# Recognizing a helical face of a response regulator receiver protein

A surface that mixes exposed hydrocarbon with charged side chains poses a double problem. Its partner must cover the nonpolar parts closely while leaving the polar groups either in water or suitably paired. The site studied here, on a response regulator receiver protein from Caballeronia choica, was of this kind: a largely helical face on which leucine, alanine and phenylalanine lay among arginines and a glutamine. The binder was an antibody Fv. All structures and binding outcomes were computed, and none was measured experimentally.

Target: MQASTHHRSIHRLWTSRSFAAVRPPLAALIVDDDDALTAALEDVLRSEGLEPRIVHGGADALRVTQFWTPHVVVLDIQMPEFDGFRVAQALRTSPRLSLVPIIAHTSLAEREVVARGKACGMDAYCRKGDSPRVLLRLIRQVAPTDG

Starting antibody: VH: DVQLQESGPSLVKPSQTLSLTCSVTGDSKGIIIWSWIRKFPGNRLEYMGYVLLGVYTYYNPSLKSRISITRDTSKNQYYLDLNSVTTEDTATYYCANGGFDYWGQGTLVTVSA VL: DIVLTQSPATLSVTPGNSVSLSCRASQSVRSDLHWYQQKSHESPRLLIKAASTLMSGIPSRFSGSGSGTDFTLSINSVETEDFGMYFCQQVRSLPHTFGGGTKLEIK

Predicted structure:
Amino acid sequence: MQASTHHRSIHRLWTSRSFAAVRPPLAALIVDDDDALTAALEDVLRSEGLEPRIVHGGADALRVTQFWTPHVVVLDIQMPEFDGFRVAQALRTSPRLSLVPIIAHTSLAEREVVARGKACGMDAYCRKGDSPRVLLRLIRQVAPTDG
Amino acid sequence: DVQLQESGPSLVKPSQTLSLTCSVTGDSKGIIIWSWIRKFPGNRLEYMGYVLLGVYTYYNPSLKSRISITRDTSKNQYYLDLNSVTTEDTATYYCANGGFDYWGQGTLVTVSA
Amino acid sequence: DIVLTQSPATLSVTPGNSVSLSCRASQSVRSDLHWYQQKSHESPRLLIKAASTLMSGIPSRFSGSGSGTDFTLSINSVETEDFGMYFCQQVRSLPHTFGGGTKLEIK
């Protein structure tokens, strides 16, 4: 388990649990209604050999996971009607999906979301607006490829 | 194991509401989407819609807002209501989960005067 | 709506031979395509999910391939219990649409 001890954290693990190794290619579900952001994330993640899948809302995230299991979920918090906290709670009710790592990826400051994010079963936090490399590093941390 | 069973009338008159029940038995934990599908004479299948988490719905626009899908968690049942039916609504009706790995046996509903 | 076109409409085969059934989508569904078998007076049975994932309990003579717009269900060495209707379904976009089906019948 890792935690940042430096000044202000822009990314952080919220849990001390162990994460199971995954078999490549790493399947990442990206849940965010921002077209430009998700297009940029898709490009970066694919260039690194990951298989991102973009959905633009919480209902679609839950629908696709009925027949598909991602290795990690990158989850925006502020979405209309079906926010990221509710998506995380719903994923936690499924035995198949309950251990899939969830990274909160949001423009909100960590202090605004950490208490509820942890209560809803989110595993990590990454603030929007930074290099996609920060998010990629966190993805590899929660979905390691070698066991 | 999950088992689904449709029930309801086999004959409905035009302009009435078709009401069907899907009864769920077995371990349905983690199943959060419940769908209705129908099969017309001639083997054409149509996805009708779903209810998600008992409250959020999607309805196929082809049904022109005649459709309602609801869930009663205390009875482990969910329901289809189709208003203002015509003979073109004659079909075999199926309930299924969101992963489509569980289907009911199907119930034929004939709409006829 | 995404239109799925299945071909051929009817396929006559002698048991023991192999067949391939085609499903073509009007636009990309990536890998979000399911295959079903439906025998007379039965409900659809999910054979293949997500283009190529064989469901538990389905014989290994069934396989699925393809992505994007062109998909194939293959049955290696057809057995008598395999005769019936086969449908594809896309689950990429709502409404989830189905193909018109292929009838597999004994030659």

Residues are numbered sequentially along each chain, rather than by an antibody convention, and antibody residues are marked heavy or light. Each trial mutated the best design so far, called the baseline, and was compared with it.

## 1. Heavy positions 30, 32 and 53

The first trial combined heavy p.Gly30Arg/p.Ile32Glu/p.Leu53Ser. In CDR-H1, Gly30 had grazed target Gln66 and the stretch from Thr93 to Pro95, while Ile32 rested on target Leu62. Leu53, in CDR-H2, had covered target Phe82 and Ala90.

Next to the baseline, the variant was predicted to bind far worse. No reliable complex emerged. Replacing hydrocarbon with a carboxylate and a small hydroxyl side chain plausibly spoiled the nonpolar fit, although the arginine could also have contributed.

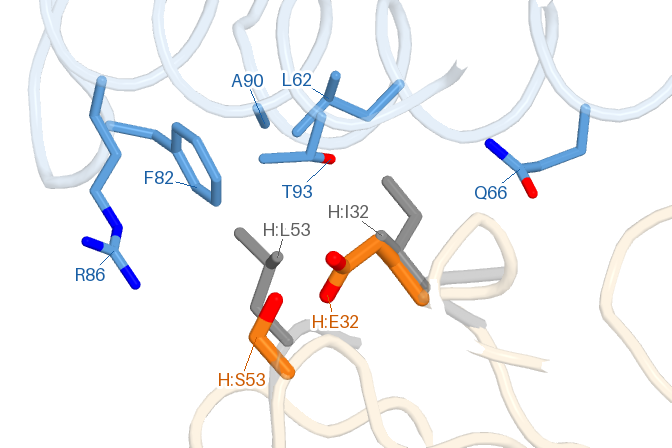
Heavy p.Leu53Ser/p.Ile32Glu is overlaid on the earlier pose near target Leu62, Phe82 and Ala90, with old side chains gray, new ones orange and target residues blue. Dashes in these pictures mark polar contacts in a single prediction; the discussion ignores those that don't recur across predictions.

## 2. Heavy position 32

Heavy p.Ile32Leu exchanged the CDR-H1 residue lying against target Leu62 for its isomer.

Scoring the mutation suggested better binding, and it entered the baseline. Leu32 kept the Leu62 contact, also reached target Gln66 and Ala90, and formed a backbone hydrogen bond to Gln66. Elsewhere, light Arg30 gained a salt bridge with target Glu42. Leucine branches one carbon farther from the backbone than isoleucine, which probably let the same amount of hydrocarbon fit the surface more fully.

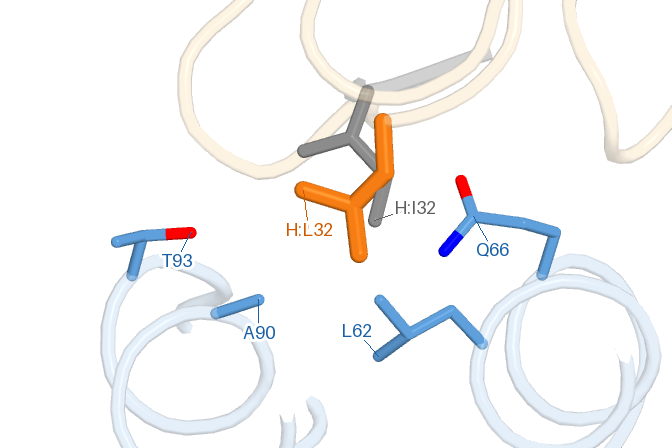
Heavy p.Ile32Leu is shown with target Leu62, Gln66, Ala90 and Thr93.

## 3. Heavy positions 56 and 99, light position 92

Heavy p.Tyr56Met/p.Gly99Gln was paired with light p.Arg92Gln. Heavy Tyr56 had lain against target Phe82 and hydrogen-bonded to target Arg86, while heavy Gly99, in CDR-H3, skimmed target Gln66 and Phe67. Light Arg92 had made a backbone hydrogen bond to target Arg63, with its charge near that of target Arg53.

Per the model, the combination probably lowered affinity sharply, and its placement on the target was uncertain. Any relief of charge repulsion may have been outweighed by losing the tyrosine or enlarging the glycine.

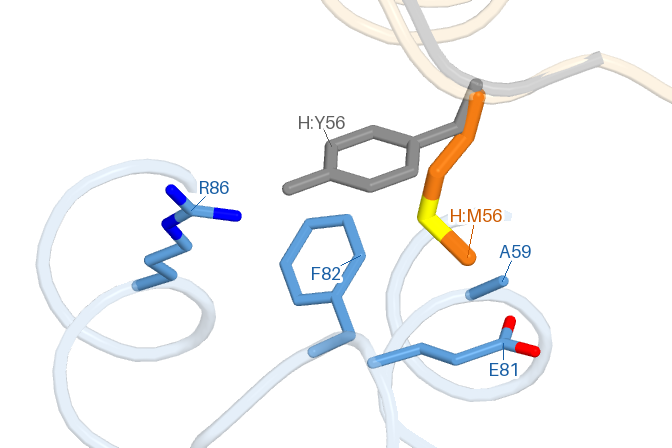
Heavy p.Tyr56Met is overlaid on the earlier pose beside target Phe82 and Arg86.

## 4. Heavy position 99, light position 91

Heavy p.Gly99Val accompanied light p.Val91Asp. The glycine had only brushed target Gln66 and Phe67. The valine, in CDR-L3, had pressed on Phe67 and hydrogen-bonded through its backbone to target Arg63.

The variant was expected to bind much less tightly than the baseline, and it had no dependable pose. A carboxylate pays heavily for leaving water to face a phenyl ring, making aspartate a plausible cause, but its effect could not be separated from that of the heavy-chain mutation.

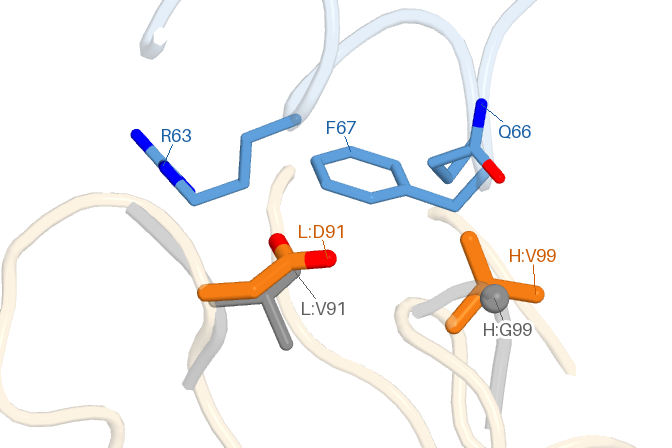
Light p.Val91Asp and heavy p.Gly99Val are overlaid on the earlier pose near target Arg63, Gln66 and Phe67.

## 5. Heavy positions 56 and 99

Heavy p.Tyr56Asn/p.Gly99Asp replaced the tyrosine that met target Phe82 and Arg86 and the glycine beside target Gln66 and Phe67.

Relative to the baseline, computed binding was far worse, with no trustworthy arrangement of the partners. Asparagine can form hydrogen bonds but lacks tyrosine's reach and broad ring. That loss, or the new charge near Phe67, may have been responsible.

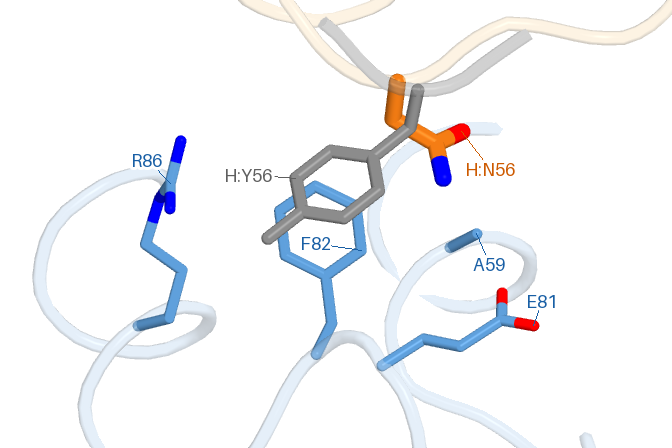
Heavy p.Tyr56Asn is shown with target Ala59, Glu81, Phe82 and Arg86.

## 6. Heavy position 52, light positions 32 and 92

Heavy p.Leu52Asn was joined by light p.Asp32Leu/p.Arg92Gly. Heavy Leu52 had spanned target Ala59, Leu62 and Phe82. Light Asp32 had formed a salt bridge with target Arg53 and touched target Phe67, while light Arg92 sat near Arg53 and bonded through its backbone to target Arg63.

Scoring suggested much poorer binding, and the model could not settle on a complex. The mutations put an amide on a nonpolar patch, removed a complementary charge and added backbone flexibility, any of which might have hurt.

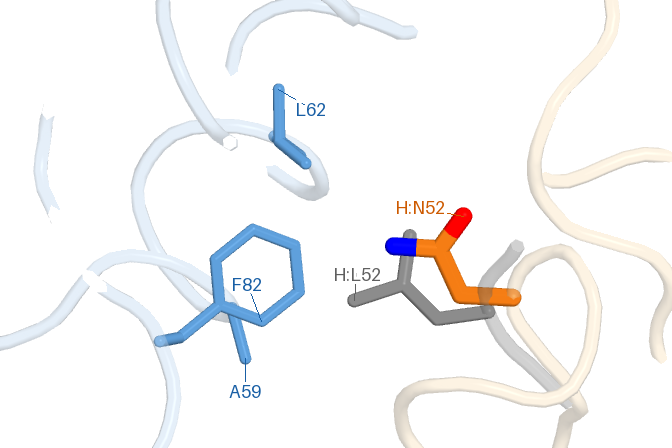
Heavy p.Leu52Asn is overlaid on the earlier pose beside target Ala59, Leu62 and Phe82.

## 7. Heavy position 55

Heavy p.Val55Ile added one methylene to a CDR-H2 residue that had made no persistent contact with the target.

According to the model, it probably reduced affinity greatly, leaving no convincing pose. The contacts did not explain so large an effect, and the baseline kept its valine.

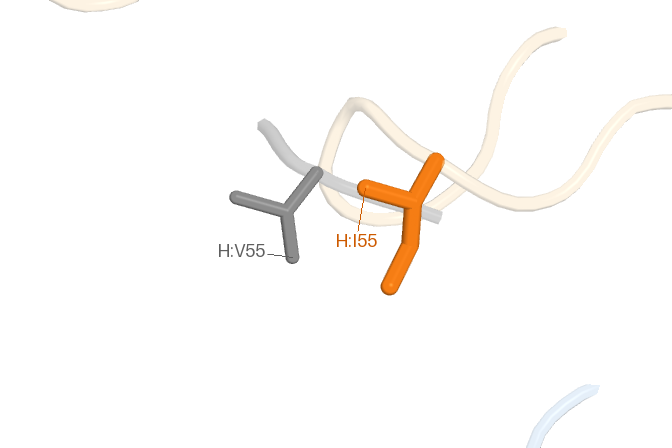
Heavy p.Val55Ile is shown, with no target residue close enough to be drawn.

## 8. Light position 96

Light p.His96Asn replaced a CDR-L3 ring that had leaned on target Arg63.

The variant was expected to bind about as well as the baseline and was not adopted. Asn96 made only glancing contact with Arg63, suggesting that the histidine's packing had contributed little.

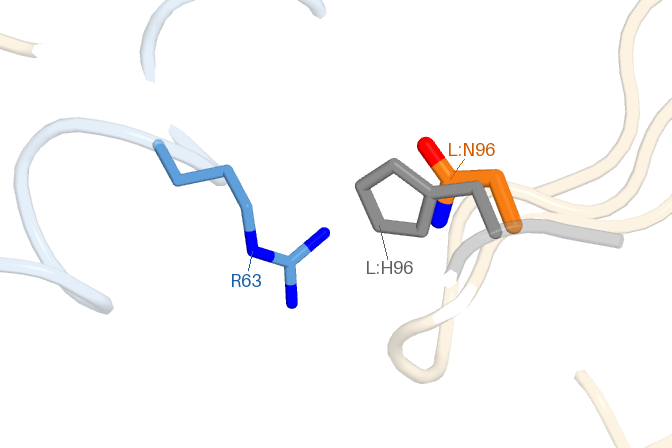
Light p.His96Asn is shown beside target Arg63.

## 9. Heavy positions 32, 56 and 99

This trial combined heavy p.Leu32Thr/p.Tyr56Gln/p.Gly99Arg. Leu32 had fitted against target Leu62, Gln66 and Ala90, with a backbone hydrogen bond to Gln66. Tyr56 had engaged target Phe82 and Arg86, and Gly99 had lightly touched target Gln66 and Phe67.

Beside the baseline, the variant was predicted to bind far worse, and no firm pose was found. Shorter or more polar replacements probably gave up useful packing, while the arginine brought positive charge to an arginine-rich site. The individual costs remained unknown.

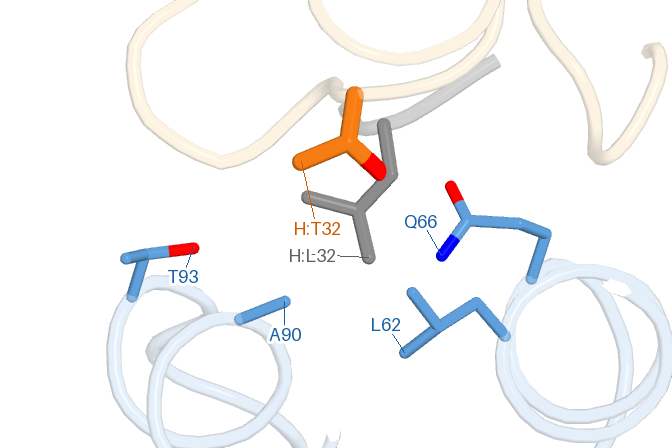
Heavy p.Leu32Thr is overlaid on the earlier pose among target Leu62, Gln66, Ala90 and Thr93.

## 10. Heavy position 50, light position 91

Heavy p.Tyr50Arg was tested with light p.Val91Trp. The tyrosine had grazed target Ala59 and Arg63. The valine had contacted target Phe67 and made a backbone hydrogen bond to Arg63.

Scoring pointed to much poorer binding, without a credible complex. The new arginine may have repelled Arg63, or the indole may have overfilled the space beside Phe67.

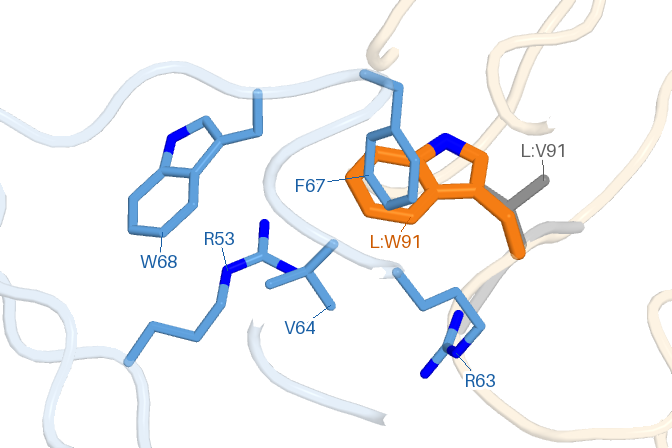
Light p.Val91Trp is overlaid on the earlier pose near target Arg53, Arg63, Phe67 and Trp68.

## 11. Light position 96

Light p.His96Ser put a small hydroxyl side chain in place of the ring against target Arg63.

Per the model, it probably left affinity about unchanged, and the baseline stood. Ser96 had no lasting contact with the target. Like asparagine, it implied that the histidine was dispensable.

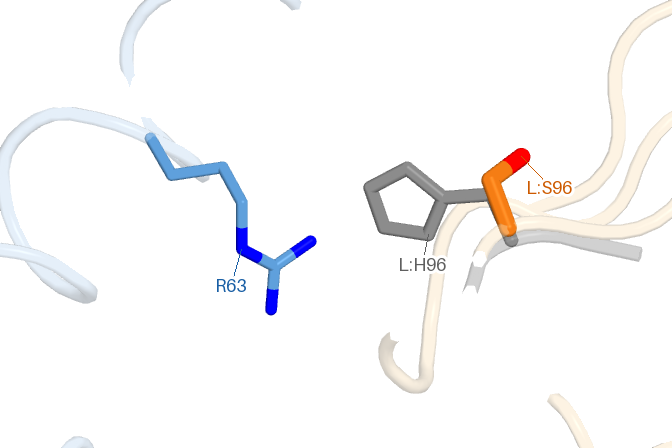
Light p.His96Ser is shown with target Arg63.

## 12. Heavy positions 29 and 99, light position 94

Heavy p.Lys29Asn/p.Gly99Tyr was combined with light p.Leu94Glu. Heavy Lys29 had skimmed target Thr93 and Pro95, heavy Gly99 had brushed target Gln66 and Phe67, and light Leu94 had rested on target Arg63.

The variant was expected to bind less tightly than the baseline and was set aside. Heavy Asn29 remained peripheral, but light Glu94 formed a salt bridge with Arg63. Heavy Tyr99 packed against target Phe67 and Arg96 and shared a backbone hydrogen bond with Gln66. Heavy Gly30 and Ile33 gained backbone hydrogen bonds to Gln66, and Ile33 reached Phe67.

However, heavy Leu32 lost target Ala90, and heavy Leu52 lost target Ala59 and Leu62. The new interactions apparently failed to repay that nonpolar packing. The trial also showed that heavy position 99 could hold a large residue in a modelled complex.

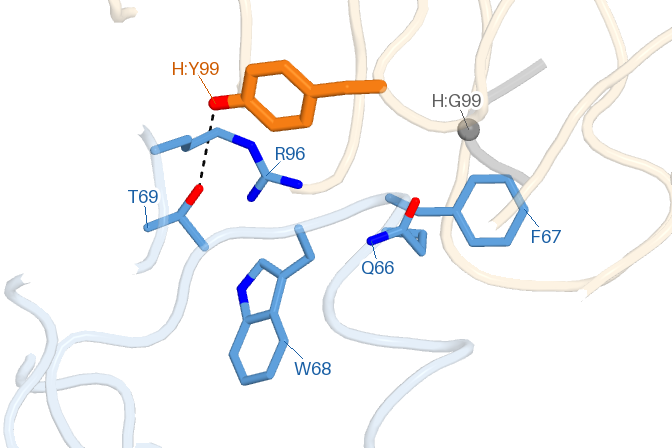
Heavy p.Gly99Tyr is shown with target Gln66, Phe67, Trp68, Thr69 and Arg96.

## 13. Heavy position 29, light position 96

Heavy p.Lys29Arg accompanied light p.His96Tyr. The lysine had lain loosely by target Thr93 and Pro95, and the histidine against target Arg63.

Compared with the baseline, the variant was predicted to bind better, and both mutations were kept. Heavy Arg29 still only grazed its neighbors, whereas light Tyr96 both packed against Arg63 and hydrogen-bonded to it. Heavy Tyr50 also closed onto Arg63. Meanwhile, heavy Leu53 lost target Ala90, light Asp32 lost target Phe67, and light Arg30 lost its salt bridge with target Glu42.

Tyrosine's ring and distal hydroxyl may have engaged the arginine in a way that histidine, asparagine and serine could not, although neither mutation was tested alone.

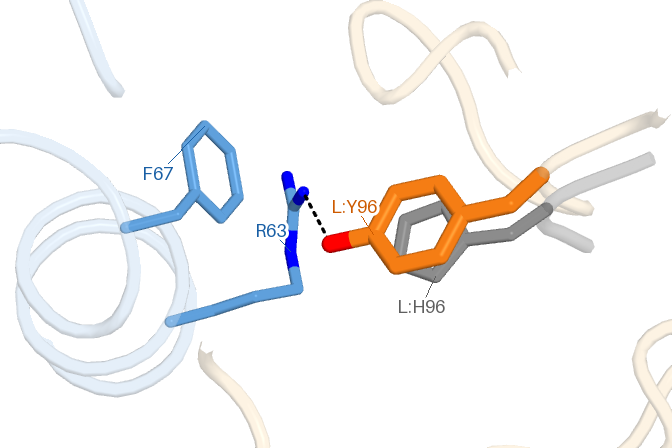
Light p.His96Tyr is shown with target Arg63 and Phe67.

## 14. Heavy positions 28, 33 and 55

This trial introduced heavy p.Ser28Thr/p.Ile33Val/p.Val55Ile. Neither Ser28 nor Val55 had consistently touched the target, while Ile33 had packed against target Arg63 and Gln66.

Scoring suggested better binding, and all three mutations entered the baseline. Thr28 and Ile55 stayed clear of the target. Val33 gave up Arg63 but kept Gln66 and added a backbone hydrogen bond to it. The shorter side chain perhaps let the loop settle closer, though its effect was not isolated. Notably, p.Val55Ile had fared very badly alone in trial 7, so that result either depended on the surrounding sequence or reflected uncertainty in the prediction.

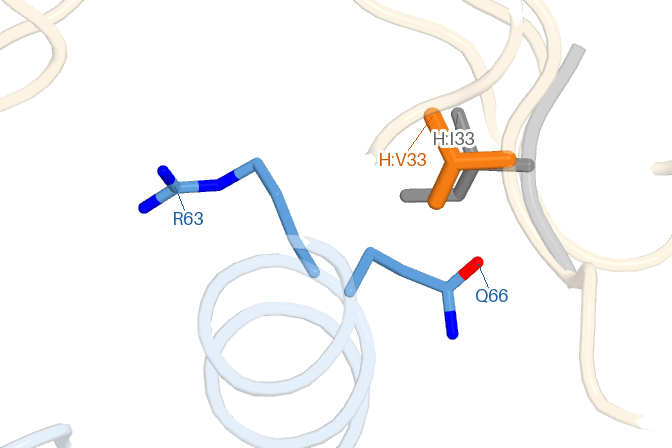
Heavy p.Ile33Val is shown with target Arg63 and Gln66.

## 15. Heavy position 31

Heavy p.Ile31Leu altered a CDR-H1 residue in marginal contact with target Gln66.

In the model, it probably made no appreciable difference to affinity, and it was not retained. Leu31 touched Gln66 just as lightly. The isomer exchange that had helped at heavy position 32 presumably had little surface to exploit here.

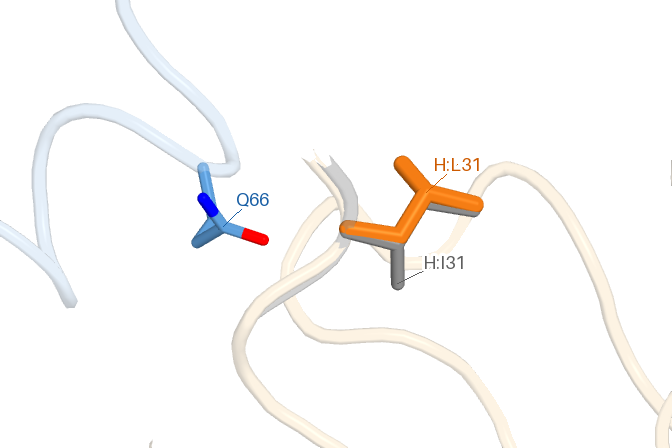
Heavy p.Ile31Leu is shown beside target Gln66.

## What the target wanted

The best design came from trial 14 and carried heavy p.Ser28Thr/p.Lys29Arg/p.Ile32Leu/p.Ile33Val/p.Val55Ile with light p.His96Tyr. It was predicted to bind far better than the starting antibody, with a confidently modelled interface.

Final antibody: VH: DVQLQESGPSLVKPSQTLSLTCSVTGDTRGILVWSWIRKFPGNRLEYMGYVLLGIYTYYNPSLKSRISITRDTSKNQYYLDLNSVTTEDTATYYCANGGFDYWGQGTLVTVSA VL: DIVLTQSPATLSVTPGNSVSLSCRASQSVRSDLHWYQQKSHESPRLLIKAASTLMSGIPSRFSGSGSGTDFTLSINSVETEDFGMYFCQQVRSLPYTFGGGTKLEIK

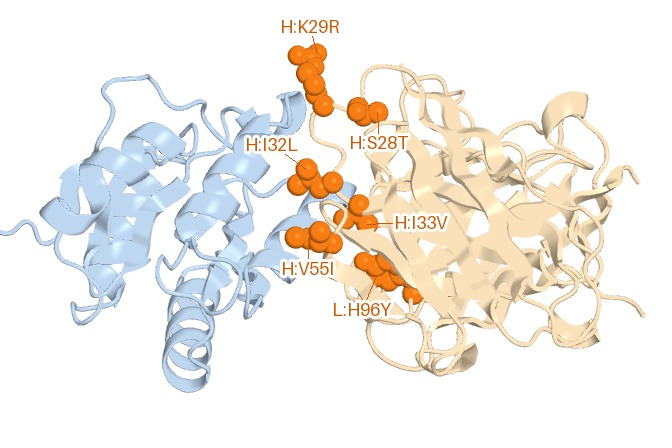
The final complex is shown with the target pale blue, the antibody pale orange and side chains that differ from the start as orange spheres.

The predictions favored close nonpolar coverage by the heavy chain: Leu32 against target Leu62 and Ala90, Leu52 against target Ala59 and Leu62, and Leu53 and Tyr56 against target Phe82. Leucine at heavy position 32 was the only improvement established by a lone mutation. Target Gln66 took backbone hydrogen bonds from heavy Gly30, Leu32 and a compact Val33. At the edge, heavy Gly30 also bonded to the backbone of target Thr93, and heavy Arg29 lay on target Pro95.

The target's arginines were met in different ways. Arg63 was flanked by heavy Tyr50 and light Leu94 and hydrogen-bonded to light Tyr96, whereas Arg53 paired with the carboxylate of light Asp32. Nearby, the modest hydrocarbon of light Val91 suited target Phe67. Light Arg30 and Arg92 remained close to like charges on target Arg46 and Arg53, and no trial showed that removing them helped.

The predictions disfavored combinations that made the heavy-chain leucines polar, replaced heavy Tyr56, or put charge or bulk at light position 91. Every variant that replaced heavy Gly99 also fared worse. These warnings all came from grouped mutations and did not convict any single one. Overall, the model favored small refinements of shape that preserved the nonpolar contacts, and it did not reward a variant that gained polar bonds while losing that packing.